# Nanobody side chains at the surface of an N-acetyltransferase

The target was a RimJ/RimL family protein N-acetyltransferase from Bacillaceae.

Target sequence: MNLNLSTERLHLRPFNPSDAPRVQILANDPRIAETTLNIPYPYSLDDAKSWIDRHSTFIENGEIYPFAIVIRDTNEFVGAISIRPEYRHKRGEIAYWIGQKFWNKGYMTEAAERVVQFGFETLELHKIWGMSLTFNPASGKVLTKVGMTKEGTLREHFYKDGKFLNVDMFGMSKSE

Starting nanobody, numbered sequentially along the chain: EVQLVESGGGLVQAGGSLRLSCVASGIGANVDYMAWYRQPPGNERDWVATIAGEDTWYADSVKGRFTVSRDNAKNTLYLQMNSLEPEDTATYYCWDMRKEIWGQGTLVTVSS

Predicted complex (target, then binder):
């Protein structure tokens, strides 16, 4: 399976252990933590190393396919996008984050479009979906721009940092 | 306001050695989380080596031949390049990973 994907401006590739310092620097940002479910603040270098170290097992088992988002021209790591298939139901969940300095440049939409294509064509999934915190409309716009429809809102579905959080659910089926 | 200046590039024969320096200057300058990249003529910029805290990492193509190090008292990052090959010909850049600042580059040419 080829896990080296390309877009007009980006390379999407498996993580290397050497990505850990950039992952830590970009993810250790309160603005990233408050707009994601699974990235804590503070986020340590050891957190980044441990997460990357698990990737080979995830990929071998087909559990998650994590991609480093890299700018083609500079080879800069700027963020992450993953797809988690659930083959029993032929669906996959995407989750993503990008360093704050790289917001509003269309990079995340560009990466998400390519990963959606990977999910439909390579993983042979029927449905791809994602979640966005309701107070983070920029993330929801990414999901809409890649072709997803908002399917509902789950009230107080997650607990993080002393708060119960609402999430919007987005999805798209193959050939939509 | 923080600036990175590379030096030590030049022409060297295959099998030779060079030591590159990258001096960080300005208010808040440090060399704690740094990387070396290189850009061969007509090609994309490639990662070479990273030093962050006490950890170092190397691209497979340079592992065993290149060593990244630093002198915090001088705010200077180094790249020791041994057993140079013509494929190592590139402009070499240092990069401050936290401030996202690139140096201007220093050219290394390895002749056969």

All structures and binding effects here were computed rather than measured, and they could be mistaken.

## The CDR loops and the target's P21 helix

The first variant, D55N/W57F/M97Y, was predicted to be strongly deleterious. In the binder's CDR2, D55 had formed a salt bridge with target K49, and W57 had lain against target P17, S18, P21 and K49. In CDR3, M97 had touched target P21 and R22, with a backbone hydrogen bond to R22. The variant had no reliable pose, and the lost charge, smaller ring and bulkier residue 97 could each have contributed.

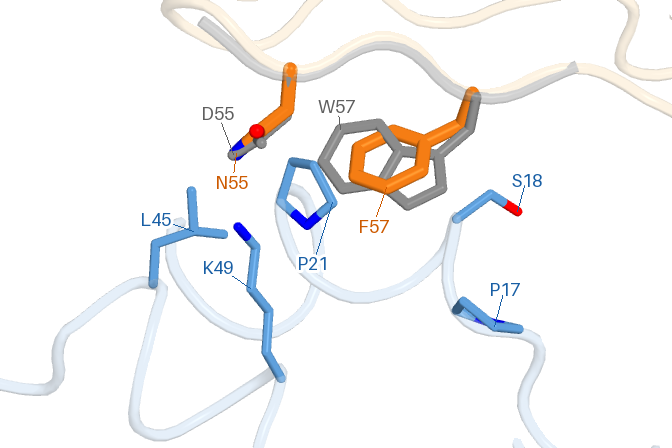
W57F and D55N overlaid on the earlier pose near target P17, S18, P21, L45 and K49, with old side chains gray, new ones orange and target residues blue. Each close-up shows one of several predicted models, with close polar atoms joined by dashes; some don't hold up in repeat predictions, and the text doesn't count them.

T50V, in CDR2, underperformed the starting design by a wide margin in silico. Threonine had only grazed target P21. Valine is similar in shape but lacks the hydroxyl, and with no dependable pose, the contacts did not explain so large an effect.

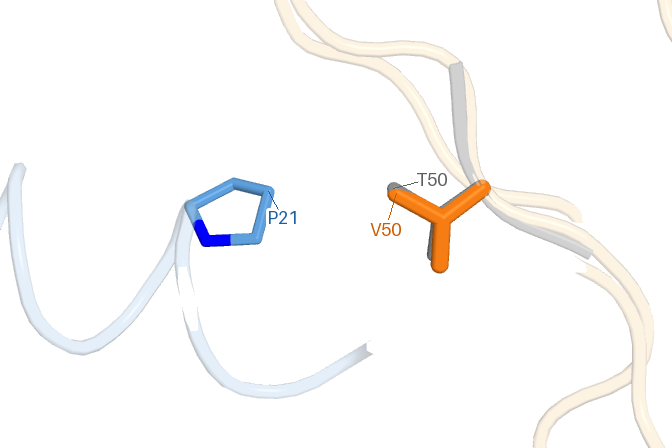
T50V overlaid on the earlier pose beside target P21.

M97F was expected to reduce affinity sharply. The flexible methionine had fitted against target P21 and R22, whereas the phenylalanine variant could not be placed with confidence. A rigid ring may have been hard to accommodate among these neighbors.

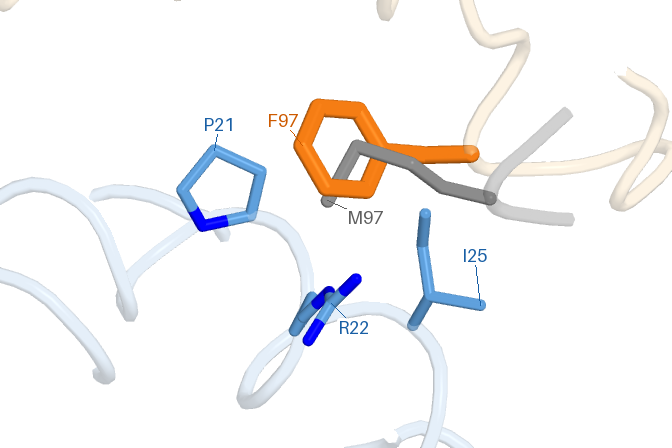
M97F with target P21, R22 and I25.

W95I, at the base of CDR3, was predicted to diminish binding greatly. Tryptophan had rested against target R22 and E76, and the isoleucine variant found no convincing pose. The smaller side chain perhaps failed to replace that broad surface in this setting.

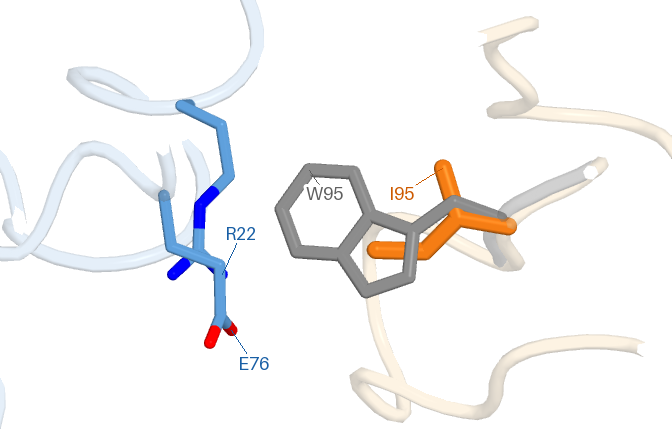
W95I overlaid on the earlier pose near target R22 and E76.

Y33F/T50L/R98M fell far short of the starting design in silico. Y33, in CDR1, had covered target P21 and I25, T50 had sat just beside P21, and R98, in CDR3, had leaned on I25. All three mutations removed polar groups, but the pose became uncertain and none could be singled out.

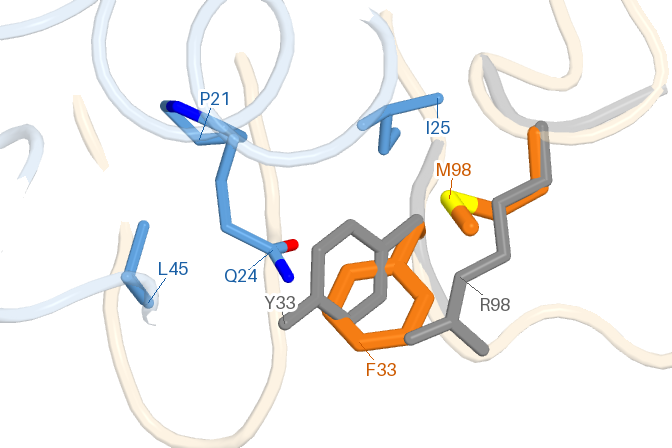
Y33F and R98M overlaid on the earlier pose near target P21, Q24, I25 and L45.

## The charged side chains and their neighbors

K99R, in CDR3, was predicted to be neutral. Lysine had only brushed target K101, and arginine made no lasting contact. Exchanging positive side chains at the margin seemed to matter little, and the starting sequence remained the working design.

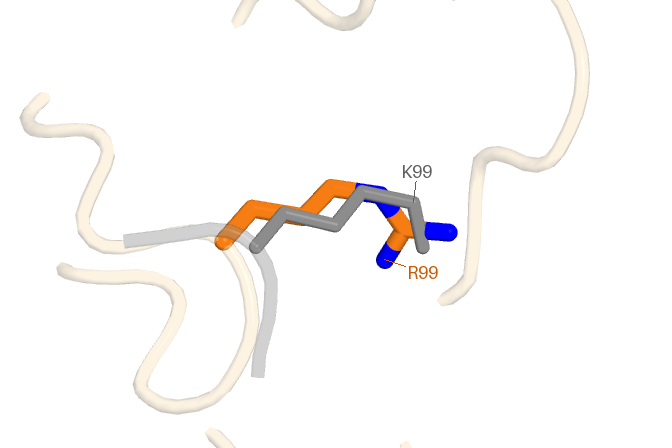
K99R, with no target residue near enough to be drawn.

D55V was expected to reduce affinity. Valine cannot form the salt bridge that aspartate had made with target K49, and the variant lacked a trustworthy pose. The missing charge was a plausible cause.

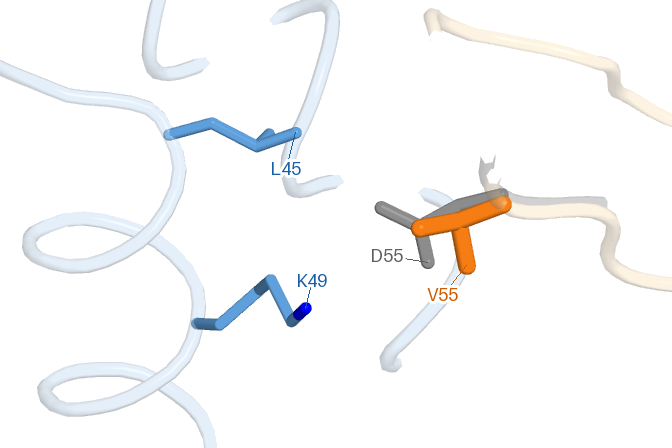
D55V with target L45 and K49.

For M97V, the prediction was strongly deleterious. Valine is short and branches close to the backbone, so it may have been unable to follow methionine's path along target P21 and R22. No reliable pose was available to confirm this.

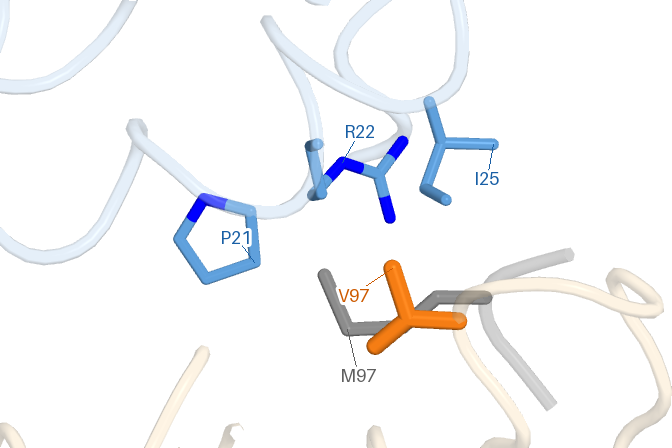
M97V with target P21, R22 and I25.

D55Q was predicted to diminish binding severely, and its pose was unresolved. Glutamine can form hydrogen bonds but carries no charge to pair with target K49. Together with the valine result, this suggested that position 55 needed an acid, and that polarity alone was insufficient.

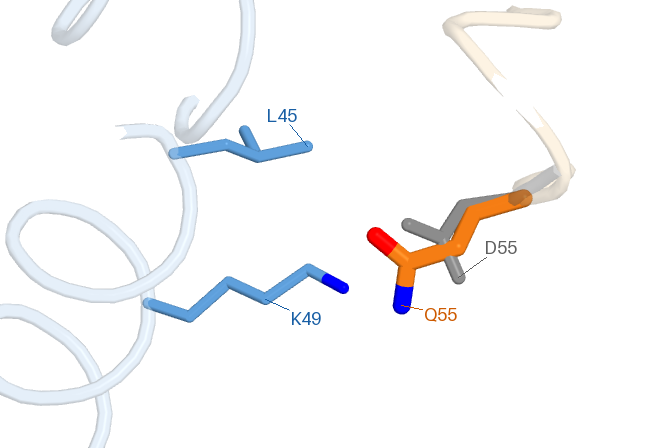
D55Q overlaid on the earlier pose near target L45 and K49.

R98K outperformed the starting sequence in silico and became the working design. Lysine lay against target I25 just as arginine had. Both offer a hydrocarbon stem to that nonpolar residue and end in a positive charge, so the contacts did not reveal why lysine was preferred.

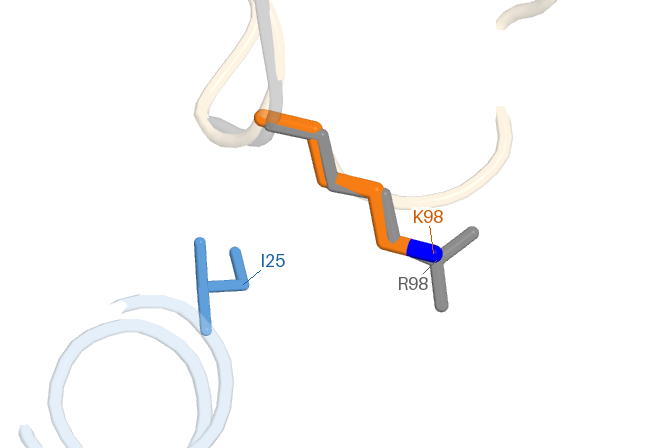
R98K with target I25.

## CDR2 near the target's L45

G53E was predicted to boost binding further. Glycine had made no consistent contact, while glutamate reached target L45, presumably through the hydrocarbon part of its side chain. Binder W57 also gained contact with L45, and binder E100 packed against target K101. Meanwhile, framework residues Y37 and R45 lost their contacts with target N75, and binder W95 left target E76. The added packing around L45 apparently outweighed those losses, and G53E joined R98K in the working design.

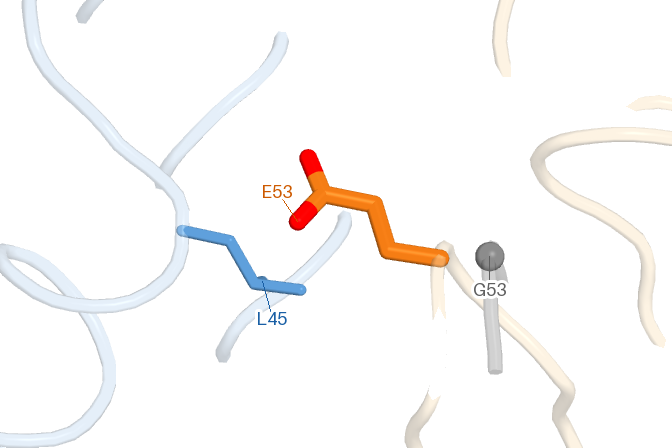
G53E with target L45.

W57L/M97F/E100L was expected to reduce affinity greatly relative to that design. W57 had hydrogen-bonded to the backbone of target P17 while covering P17, S18, P21 and L45. M97 had touched target P21 and R22, and E100, in CDR3, had formed salt bridges with target R22 and K101. Leucine can supply neither the hydrogen bond nor the charge, but with no credible pose, the damage could not be divided among the mutations.

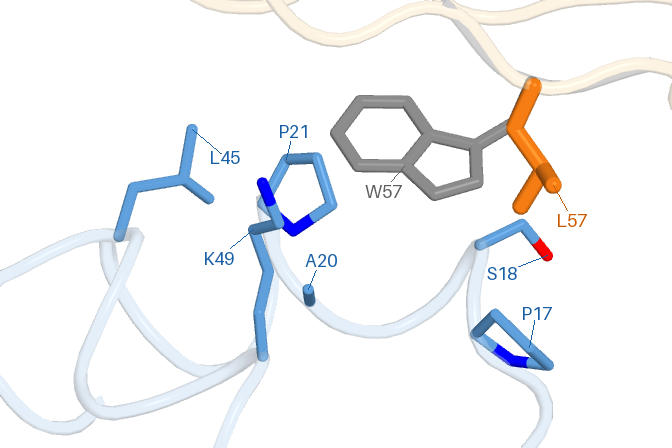
W57L overlaid on the earlier pose near target P17, S18, A20, P21, L45 and K49.

## Binder positions facing the target's P21 and R22

M97F alone, now on the G53E/R98K background, again underperformed heavily in silico. This time a pose emerged, in which the ring touched target R22 and I25 and gave up methionine's contact with P21. Binder W95 lost its packing on R22, and binder E100 its packing on target K101. The ring may have disturbed its CDR3 neighbors.

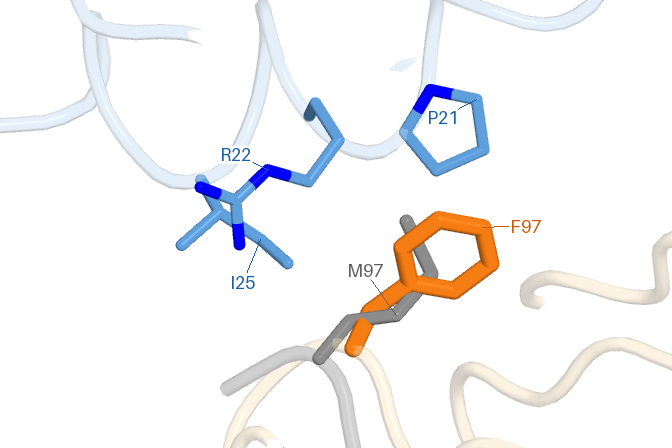
M97F with target P21, R22 and I25.

N30S/W95K/M97F was predicted to be strongly deleterious. Position 30, in CDR1, made no persistent contact as either residue. Where tryptophan had packed on target R22, K95 brought a like charge close to it, although it also formed a salt bridge with target E76. F97 again sat on R22 and I25 instead of P21, and binder E100 lost its salt bridge with target K101. Repulsion near R22 and the position of the ring were possible causes.

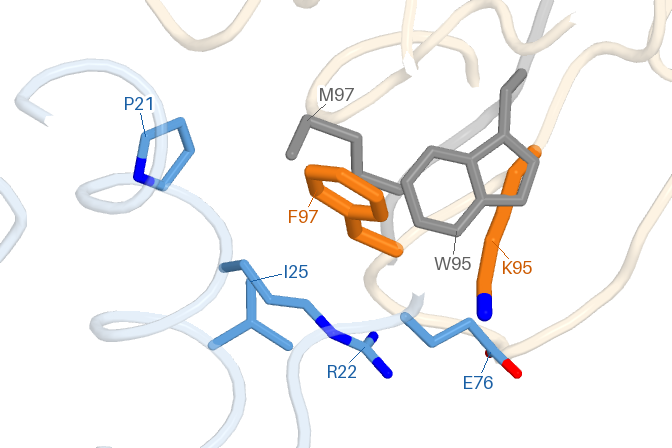
M97F and W95K with target P21, R22, I25 and E76.

T50V/W95K/M97F was expected to enhance affinity greatly, and all three mutations entered the working design. V50 packed against target S18 and P21, where threonine had scarcely reached P21. K95 made no stable target contact, giving up tryptophan's hold on R22, and F97 rested on P21 alone.

The surrounding contacts shifted too. Binder Y37 gained a hydrogen bond to target S18, W47 reached target P17, and E100 packed on target R22. In exchange, binder A52 lost its packing on P21, W57 on S18, and E100 on K101.

T50V and M97F had each been deleterious alone in the predictions, as had W95K/M97F alongside N30S. The gain therefore seemed to depend on the combination. One reading was that removing the bulky tryptophan let the valine and phenylalanine settle around P21 together.

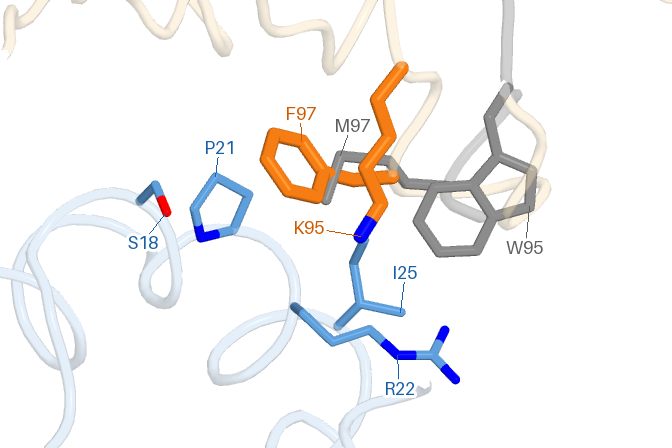
M97F and W95K with target S18, P21, R22 and I25.

F97Y/K98R/E100D underperformed the new working design badly in silico. Y97 kept target P21 and added packing and a backbone hydrogen bond to R22, while R98 still touched target I25. The shorter D100 retained the salt bridge with R22 and stayed near the like charge of target E76, but lost glutamate's packing against both. That loss, the added hydroxyl or the reversal of R98K could each have cost something.

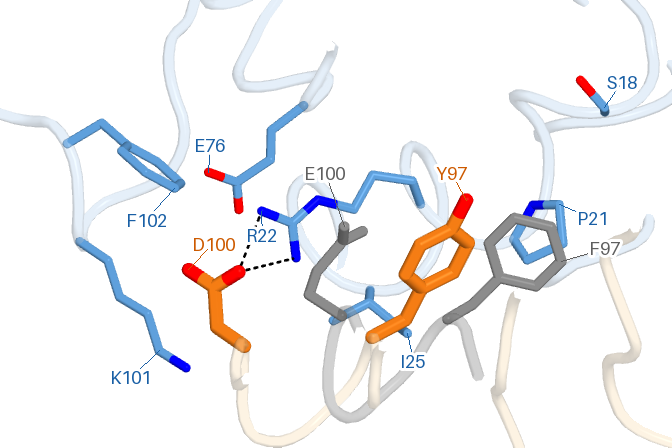
F97Y and E100D with target S18, P21, R22, I25, E76, K101 and F102.

## The assembled interface

The best design overall carried T50V/G53E/W95K/M97F/R98K. It had a confidently modelled interface and far outperformed the starting nanobody in silico.

Final sequence: EVQLVESGGGLVQAGGSLRLSCVASGIGANVDYMAWYRQPPGNERDWVAVIAEEDTWYADSVKGRFTVSRDNAKNTLYLQMNSLEPEDTATYYCKDFKKEIWGQGTLVTVSS

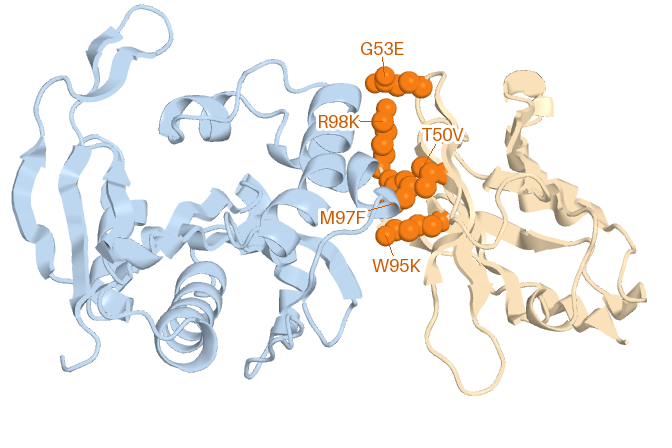
The whole final complex, with the target pale blue, the binder pale orange and side chains that differ from the start as orange spheres.

## What this target wants from a binder

The predictions favored nonpolar and aromatic packing around target P21, supplied by binder Y33, V50, W57 and F97. Y33 also hydrogen-bonded to target Q24, and W57 to the backbone of P17, while framework Y37 and W47 engaged target S18. Neither Y33 nor W57 was mutated alone, so the case for keeping them rested mainly on their contacts.

Around that center, the models favored acids facing the target's basic residues: D55 for K49 and, less directly tested, E100 for R22. They also preferred long side chains beside nonpolar residues, with E53 on target L45 and K98 on target I25.

The predictions argued against removing the charge at binder position 55, and against the isolated changes T50V, W95I, M97V and M97F. Valine at 50 and phenylalanine at 97 were favored only together and with lysine at 95, so these three positions were best treated as a unit.